# Side-chain changes in a minibinder against a BglG family antiterminator

The site considered here, on a BglG family transcription antiterminator from Holdemanella, posed a problem of mixed chemistry. Its helices presented leucine, isoleucine and tyrosine side chains among several arginines, so a binder had to cover nonpolar surface while accommodating nearby charge. All structures and outcomes below are model predictions, and none was tested experimentally.

Target sequence, possibly a single domain of the protein: YKKNENLNNALLYEVNKFYPNEFKVALKSLDMIQYETGCIMTEDEAGYIAMHFVNAQQNGEEMSQTVKVTKMVEDILHIVEYHYQIKLDENSLNYTRFVTHIRYFARRLFAKELNQDTDDILYQQIRERYPDAYRCVLKVKKYIKENCDIELTNEEMTYFMLHINRVCSRIKS

Starting minibinder, 64 residues: MSRKEEIFEYLKEVMSESGNEELVEAIESAMNKYYGIDLDDEEGYEYVIDQMELFIEFLKDLKK

This is the structural model for those sequences.
């Protein structure tokens, strides 16, 4: 049920941000159905159903991509938390920044537009400086390969090492 | 001055103190790959700023 609540919150955010008129129409349609059938739903139940109707009705790759992006954010955060055996502070700025990075990364990944390696100097220097973050990013690389059949590039690993080091360093100090 | 120009001027200012010209060039090259992010969108602008701040923090860590 917690898993469903987190997914519903992300979906509600995206529906309200991108499809507010469609959401209002879906709610009106559910009101008519309730009136005609005599079924009574709470406002929360109607909102939940309307949200999923809008998501399914749009059938846009953008809505499906949003669900996949949200799932990937949760999975990568889980990998980091288990690697470091910590609970990340969801209210912290560095957490929000890391989540934002994962969202932008996932969209590049699903569009098959990952940043390509050109010069490994940043990767090598950052890997040497933050070796524990590197070991964590190897687990992220494995996750991406297993779930998407895509090799994470060294440049993308570099960005993950920087973000993971920053979001986790407060807990270590 | 455009938002992109402001970002790169800030980078140059901070990185000029690093003394490692090769790393500075690599960071500038990496930041140019963030083209296509809409800098008029506030989320996109903040994301690019954050990426720049991460590189600056790394450069400061190397001096420690």
């Amino acid at each position: 049920y917690k898993k469903n609540e987190n997914l519903n919150n992300a979906l509600l955010y995206e529906v309200n941000k991108f499809y507010p008129n469609e959401f209002k129409v879906a709610l009106k349609s559910l009101d008519m159905i309730q009136y005609e059938t005599g079924c009574i739903m709470t406002e929360d139940e109607a909102g939940y159903i309307a949200m999923h109707f809008v998501n399914a009705q749009q059938n846009g790759e953008e809505m499906s991509q949003t669900v996949k992006v949200t799932k990937m954010v949760e999975d990568i955060l889980h990998i980091v938390e288990y690697h470091y055996q910590i609970k990340l502070d969801e209210n912290s700025l560095n957490y929000t920044r890391f989540v934002t990075h994962i969202r932008y990364f996932a969209r590049r990944l699903f569009a098959k537009e990952l940043n390509q390696d050109t010069d490994d100097i940043l990767y090598q220097q950052i890997r040497e400086r933050y070796p524990d973050a590197y070991r964590c990013v190897l687990k992220v690389k494995k996750y991406i390969k297993e779930n998407c059949d895509i090799e994470l590039t060294n440049e993308e690993m570099t960005y993950f090492m920087l973000h993971i080091n920053r979001v986790c360093s407060r807990i270590k100090s | 001055m455009s938002r992109k120009e402001e970002i790169f001027e800030y980078l140059k200012e901070v990185m000029s103190e690093s003394g490692n010209e090769e790393l500075v060039e690599a960071i500038e090259s990496a930041m140019n790959k963030y083209y296509g992010i809409d800098l008029d969108d506030e989320e996109g602008y903040e994301y690019v700023i954050d990426q720049m701040e991460l590189f600056i923090e790394f450069l400061k860590d190397l001096k420690k």

The binder faced the target with its second and third helices. Mutations always refer to the binder, and each design was made from, and compared with, the best design so far.

## 1. Y34L/D61S

By the model's reckoning, the Y34L/D61S variant bound about as well as the starting design. In helix 2, leucine gave up the tyrosine's contact with target Y159. In helix 3, the hydrogen bond from binder D61 to target Y130 gave way to a backbone hydrogen bond with target R129. The pair was not kept.

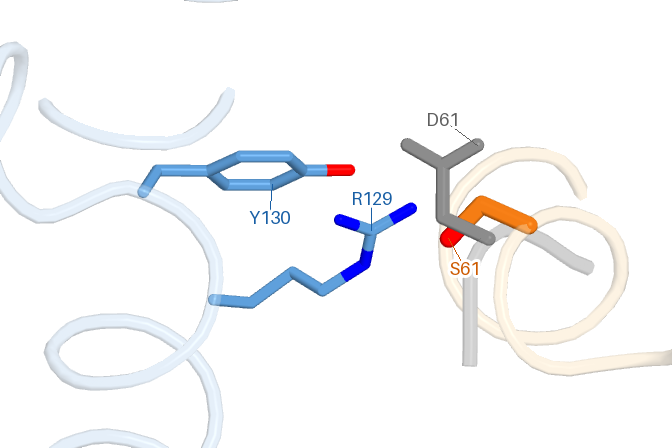
D61S beside target R129 and Y130, with the old side chain gray, the new one orange and target residues blue. Each close-up shows one of several predicted models, with close polar atoms joined by dashes; the description keeps to bonds found in a majority of the models.

## 2. S29R

S29R was predicted to be a neutral change. The helix 2 serine had made no lasting contact, whereas arginine reached target D119 and formed a salt bridge. Exposed ion pairs compete with water, which may explain why this one brought no clear gain. The starting design was retained.

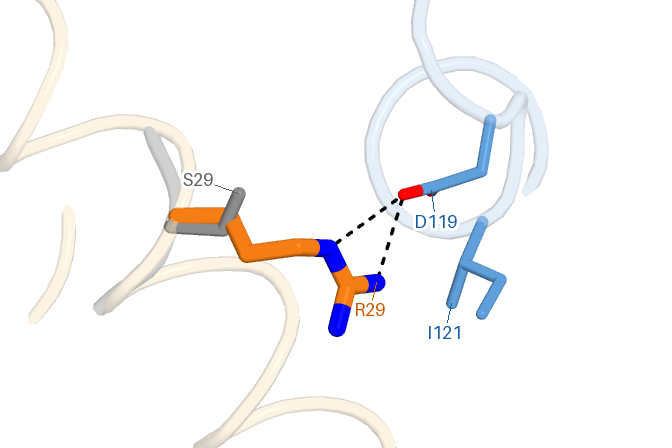
S29R with target D119 and I121.

## 3. E57K

Here E57K kept predicted binding steady. The helix 3 glutamate had only grazed target R166, and lysine found no regular partner. Tolerance of a charge reversal suggested a peripheral position, and the mutation was not kept.

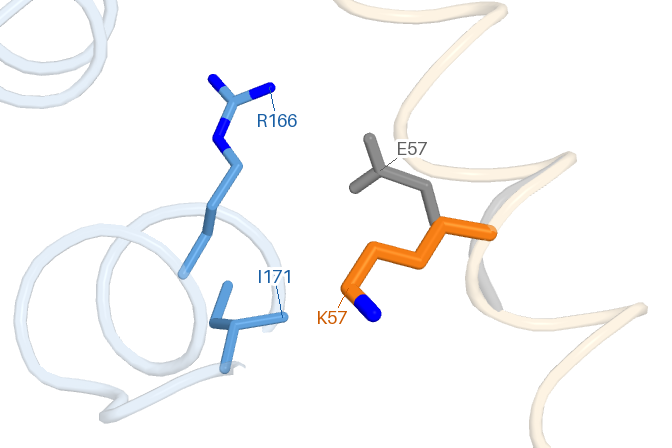
E57K with target R166 and I171.

## 4. A26F/D50Q

Given A26F/D50Q, the binder was expected to bind far worse. Binder A26 had rested against target L122, while D50, in helix 3, had formed salt bridges with target R97 and R166. The variant could not be placed reliably on the target. Crowding by the phenyl ring and loss of the negative charge were both plausible causes.

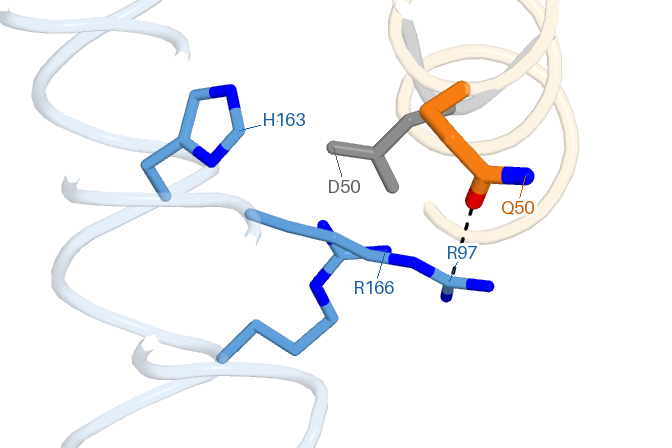
D50Q with target R97, H163 and R166.

## 5. Y34L

The predicted effect of Y34L alone was stronger binding. Leucine again lost the contact with target Y159, while binder E43 settled against target K17 and T100, and binder D61 against target Y130. These distant shifts did not readily explain the gain, although comparison with design 1 suggested that D61S had offset it there. Y34L was carried forward as the best design so far.

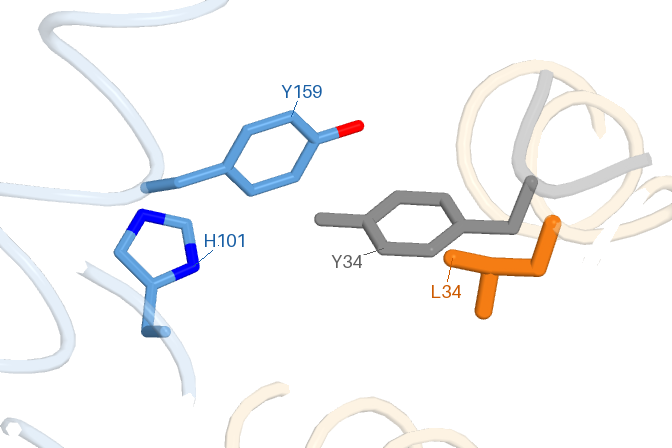
Y34L with target H101 and Y159.

## 6. K33G/D61A

The model judged K33G/D61A a weaker binder than the Y34L design. Glycine removed a salt bridge to target E155 and a hydrogen bond to the backbone of target Q116. Alanine removed the hydrogen bond to target Y130 and the salt bridge that binder D61 now made with target R129. Either loss could have mattered, as could glycine's tendency to loosen a helix.

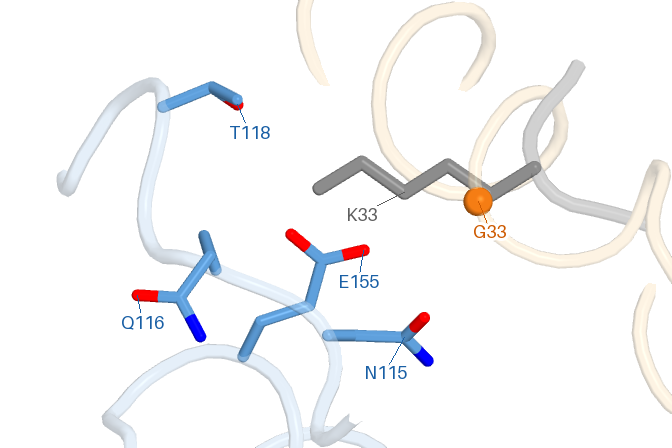
K33G with target N115, Q116, T118 and E155.

## 7. E43V

E43V was scored as a probably neutral change. The helix 3 glutamate had formed a hydrogen bond with target Y13 and a salt bridge with target K17, and had lain against target T100 and Y104. Valine kept only a nonpolar contact with that lysine, so the polar links appeared dispensable. The Y34L design remained the best so far.

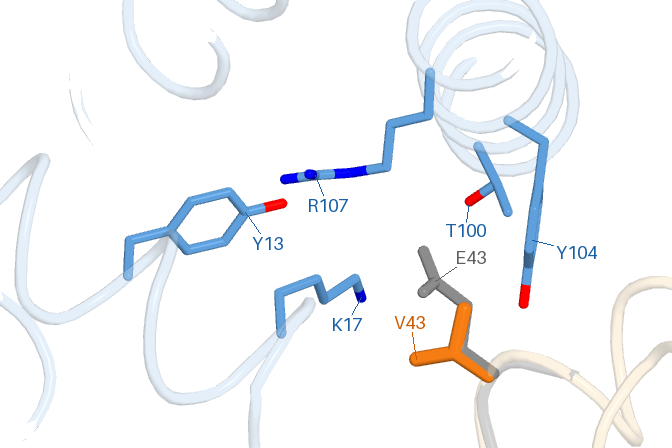
E43V with target Y13, K17, T100 and Y104.

## 8. L23H

Here L23H lowered predicted binding sharply. The helix 2 leucine had nestled against target L122 and Q125. Histidine gained a hydrogen bond to the glutamine but lost touch with the target leucine. A polar ring was presumably a poor substitute at the edge of this hydrophobic patch.

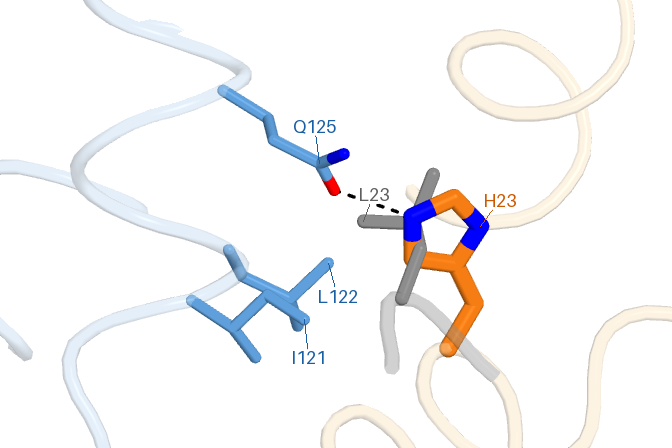
L23H with target I121, L122 and Q125.

## 9. K33L/L54F

With K33L/L54F, the binder was predicted to bind far worse, and the model found no dependable arrangement for the complex. Leucine could not reproduce the polar bonds of binder K33. Phenylalanine may have been too large for the space that binder L54 had filled among target L162, H163 and R166, but the two effects could not be separated.

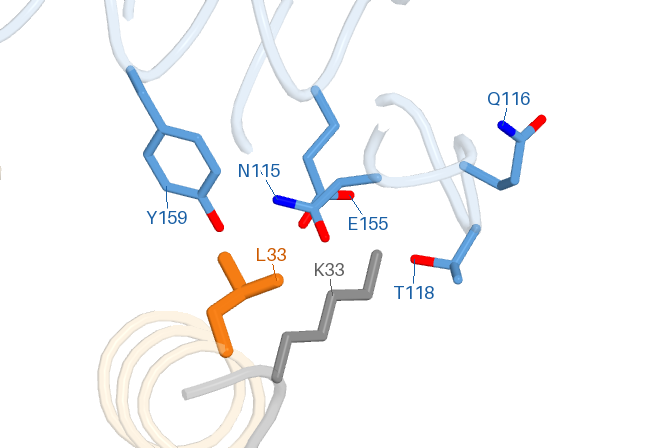
K33L laid onto the earlier design's pose, with target N115, Q116, E155 and Y159.

## 10. I37E

The expected effect of I37E was weaker binding. This loop isoleucine had only brushed target Y104, whereas glutamate lay against it and made a hydrogen bond. Elsewhere, binder L23 lost contact with target L122, and binder E43 with target K17. The new bond may not have repaid the cost of desolvating a carboxylate or disturbing the loop.

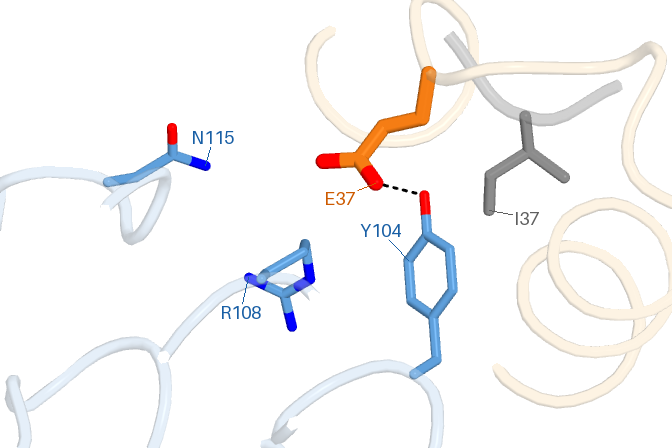
I37E with target Y104, R108 and N115.

## 11. L54I/E57N

By the model's reckoning, L54I/E57N was a much weaker binder. Isoleucine still met target L162, H163 and R166, and asparagine lost only a marginal contact with that arginine, so the contacts explained little. Because position 57 had tolerated lysine, suspicion fell on the branched shape of isoleucine, although both new residues also favor helices less than those they replaced.

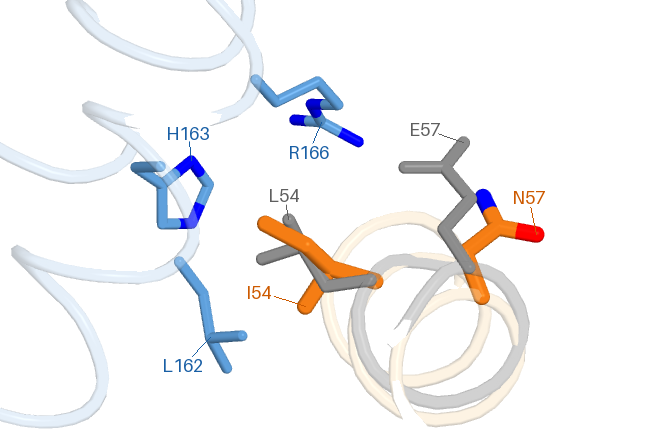
L54I/E57N with target L162, H163 and R166.

## 12. K33A

K33A was predicted to make no clear difference. Alanine gave up the bonds to target Q116 and E155 and merely skimmed target N115. The lysine's interactions therefore seemed optional, which pointed to D61A or to glycine itself as the liability in design 6. The mutation was not kept.

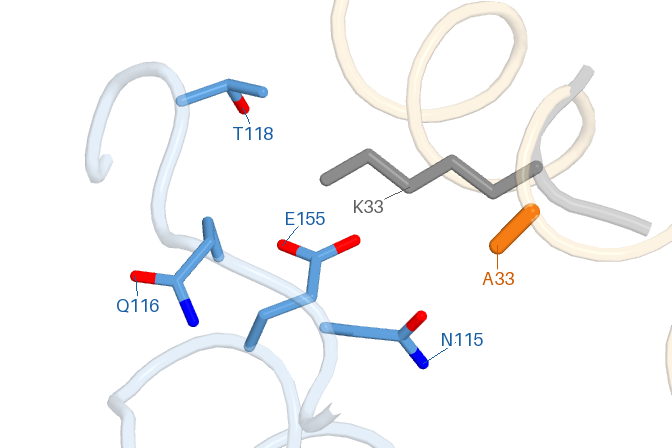
K33A with target N115, Q116, T118 and E155.

## 13. K33G/D50N

Here K33G/D50N greatly reduced predicted binding. Glycine made no sustained contact. Asparagine stayed against target R97 but, being uncharged, lost the salt bridges to it and to target R166. Since the binder's lysine had seemed expendable, the lost carboxylate was a likely cause, with glycine possibly adding to the damage.

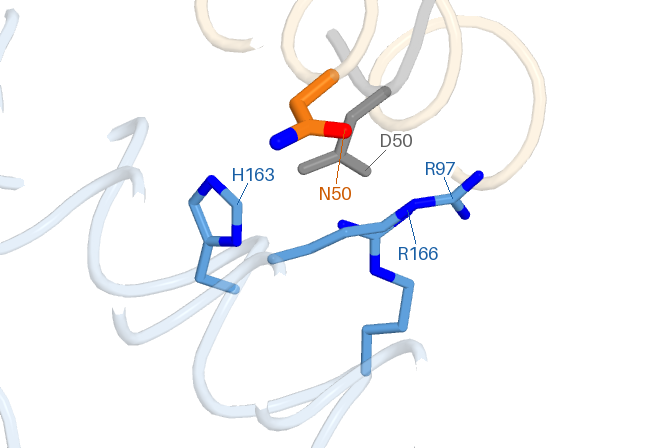
D50N with target R97, H163 and R166.

## 14. E43M

Given E43M, the binder was expected to bind worse. Methionine lay against target K17, F18, T100 and Y104 without the glutamate's polar bonds. Valine had lost those bonds harmlessly, so their absence was an insufficient explanation. The longer nonpolar side chain may have shifted the binder, whose L23 lost contact with target L122.

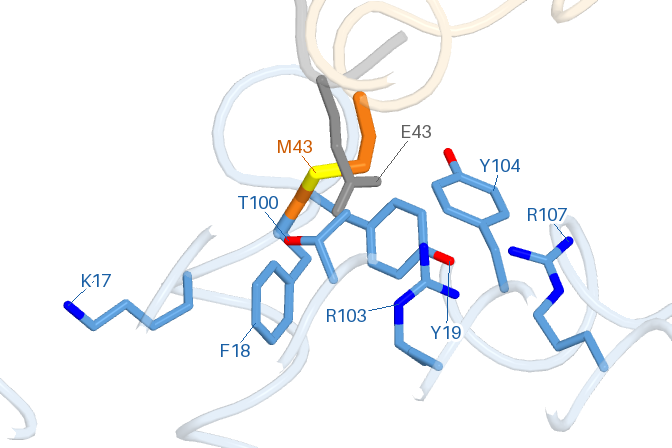
E43M with target K17, F18, T100 and Y104.

## 15. F58I

The predicted effect of F58I was much weaker binding. The helix 3 phenylalanine had spanned target Q125, I126, R129, Y130 and L162. Isoleucine no longer reached the glutamine or the arginine, and binder L23 and I27 both parted from target L122. Hydrophobicity alone seemed inadequate here without the breadth of the ring.

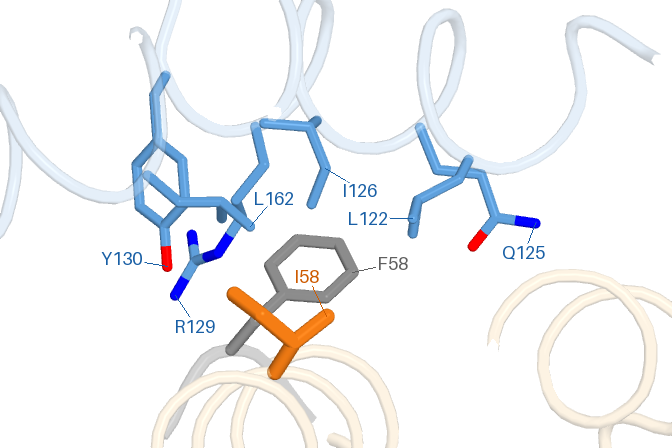
F58I with target Q125, I126, R129, Y130 and L162.

## 16. E22H/E43K

The model rated E22H/E43K a weaker binder than the best design so far. In helix 2, histidine retained little of the glutamate's contact with target I121. Lysine at position 43 kept only a glancing contact with target Y104 and may have been repelled by target K17 and R107. Neither mutation was tested alone.

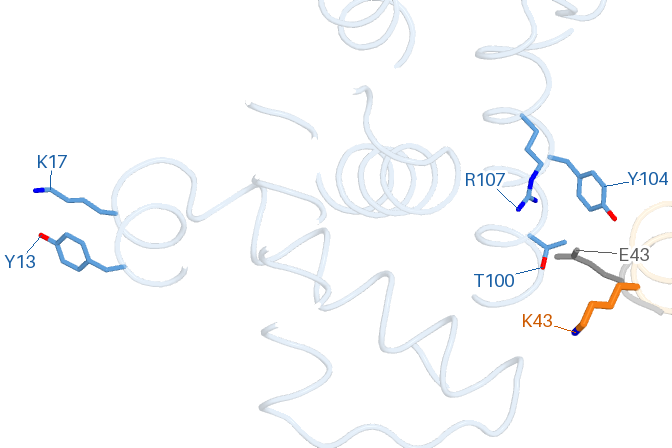
E43K with target Y13, K17, Y104 and R107.

## 17. D50L

D50L was predicted to weaken binding. Leucine made nonpolar contacts with target R97, T100 and H163 but could not form salt bridges with target R97 and R166. This single mutation supported the inference from designs 4 and 13 that the site between the arginines preferred a negative charge.

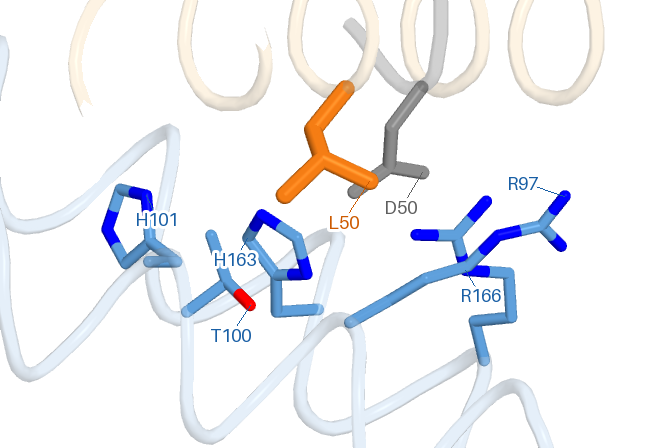
D50L with target R97, T100, H163 and R166.

## 18. K33G/Y47H

Here K33G/Y47H lowered predicted binding. Glycine again removed the bonds to target Q116 and E155. In helix 3, histidine lay against target T100, H101 and Y104, as tyrosine had, but lacked its hydrogen bond to the target histidine. The shorter side chain may have been responsible, although every design containing K33G had fared worse.

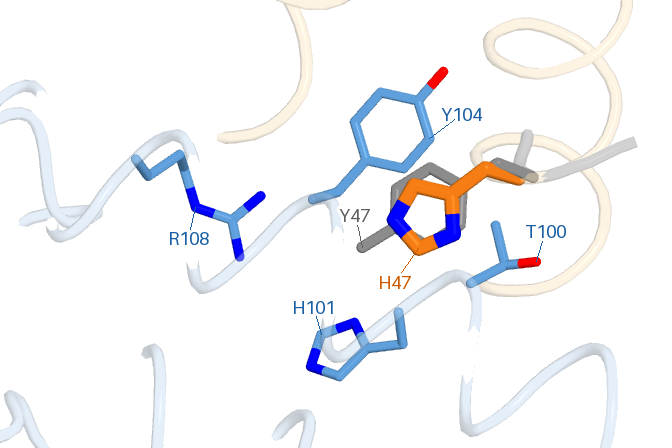
Y47H with target T100, H101 and Y104.

## 19. S29R/A30M

With S29R/A30M, the binder was expected to bind the target better. Arginine formed a hydrogen bond with target T118 and a salt bridge with target D119. Methionine filled space that the helix 2 alanine had scarcely reached, among target L122, E155, T158 and Y159. S29R had been neutral in the starting design, which hinted at methionine or the combination as the source of the gain, but A30M was never tested alone. Both mutations were kept.

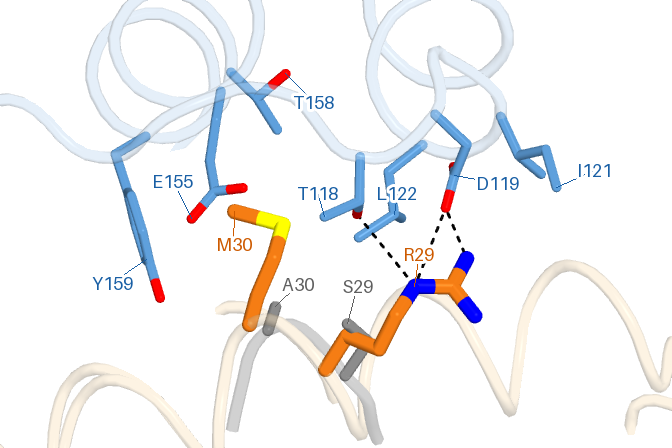
S29R/A30M with target T118, D119, L122, E155, T158 and Y159.

## What the predictions favored

The best design overall carried S29R/A30M/Y34L. It was predicted to bind far better than the starting design, and its interface was modelled with confidence.

Final sequence: MSRKEEIFEYLKEVMSESGNEELVEAIERMMNKLYGIDLDDEEGYEYVIDQMELFIEFLKDLKK

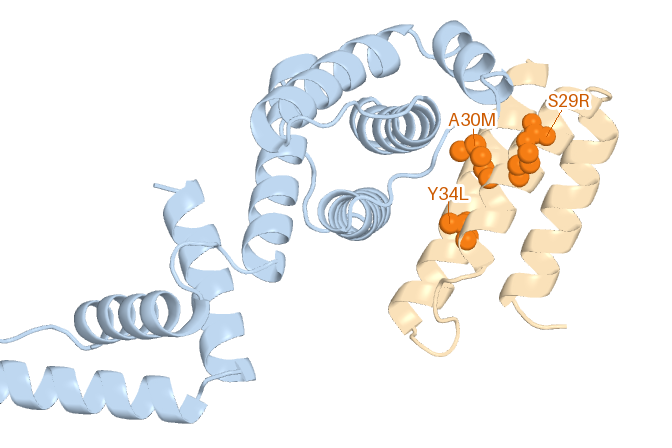
The final complex, with the target pale blue, the binder pale orange and side chains that differ from the start as orange spheres.

The predictions favored a closely fitted nonpolar center. Binder L23, I27, M30, F55 and F58 gathered around target L122, while binder L54 lay against target L162, H163 and R166. The evidence was clearest for leucine at position 23 and a broad aromatic ring at 58, and less direct for leucine at 54 and methionine at 30. Leucine was preferred to tyrosine at 34, despite making no lasting target contact.

Around that center, the predictions favored aspartate at binder position 50, between target R97 and R166. Mutation pairs gave weaker support to tyrosine at 47, beside target H101, and aspartate at 61, beside target R129 and Y130. Binder positions 29, 33, 43 and 57 each tolerated a substitution that made or removed a charge, so not every modelled salt bridge appeared to matter.

The changes to avoid, on these predictions, were histidine at binder position 23, isoleucine at 58, loss of the charge at 50, glutamate at 37 and methionine at 43. Phenylalanine at 26, glycine at 33, lysine at 43, and phenylalanine or isoleucine at 54 were also suspect, although each was seen only alongside another mutation.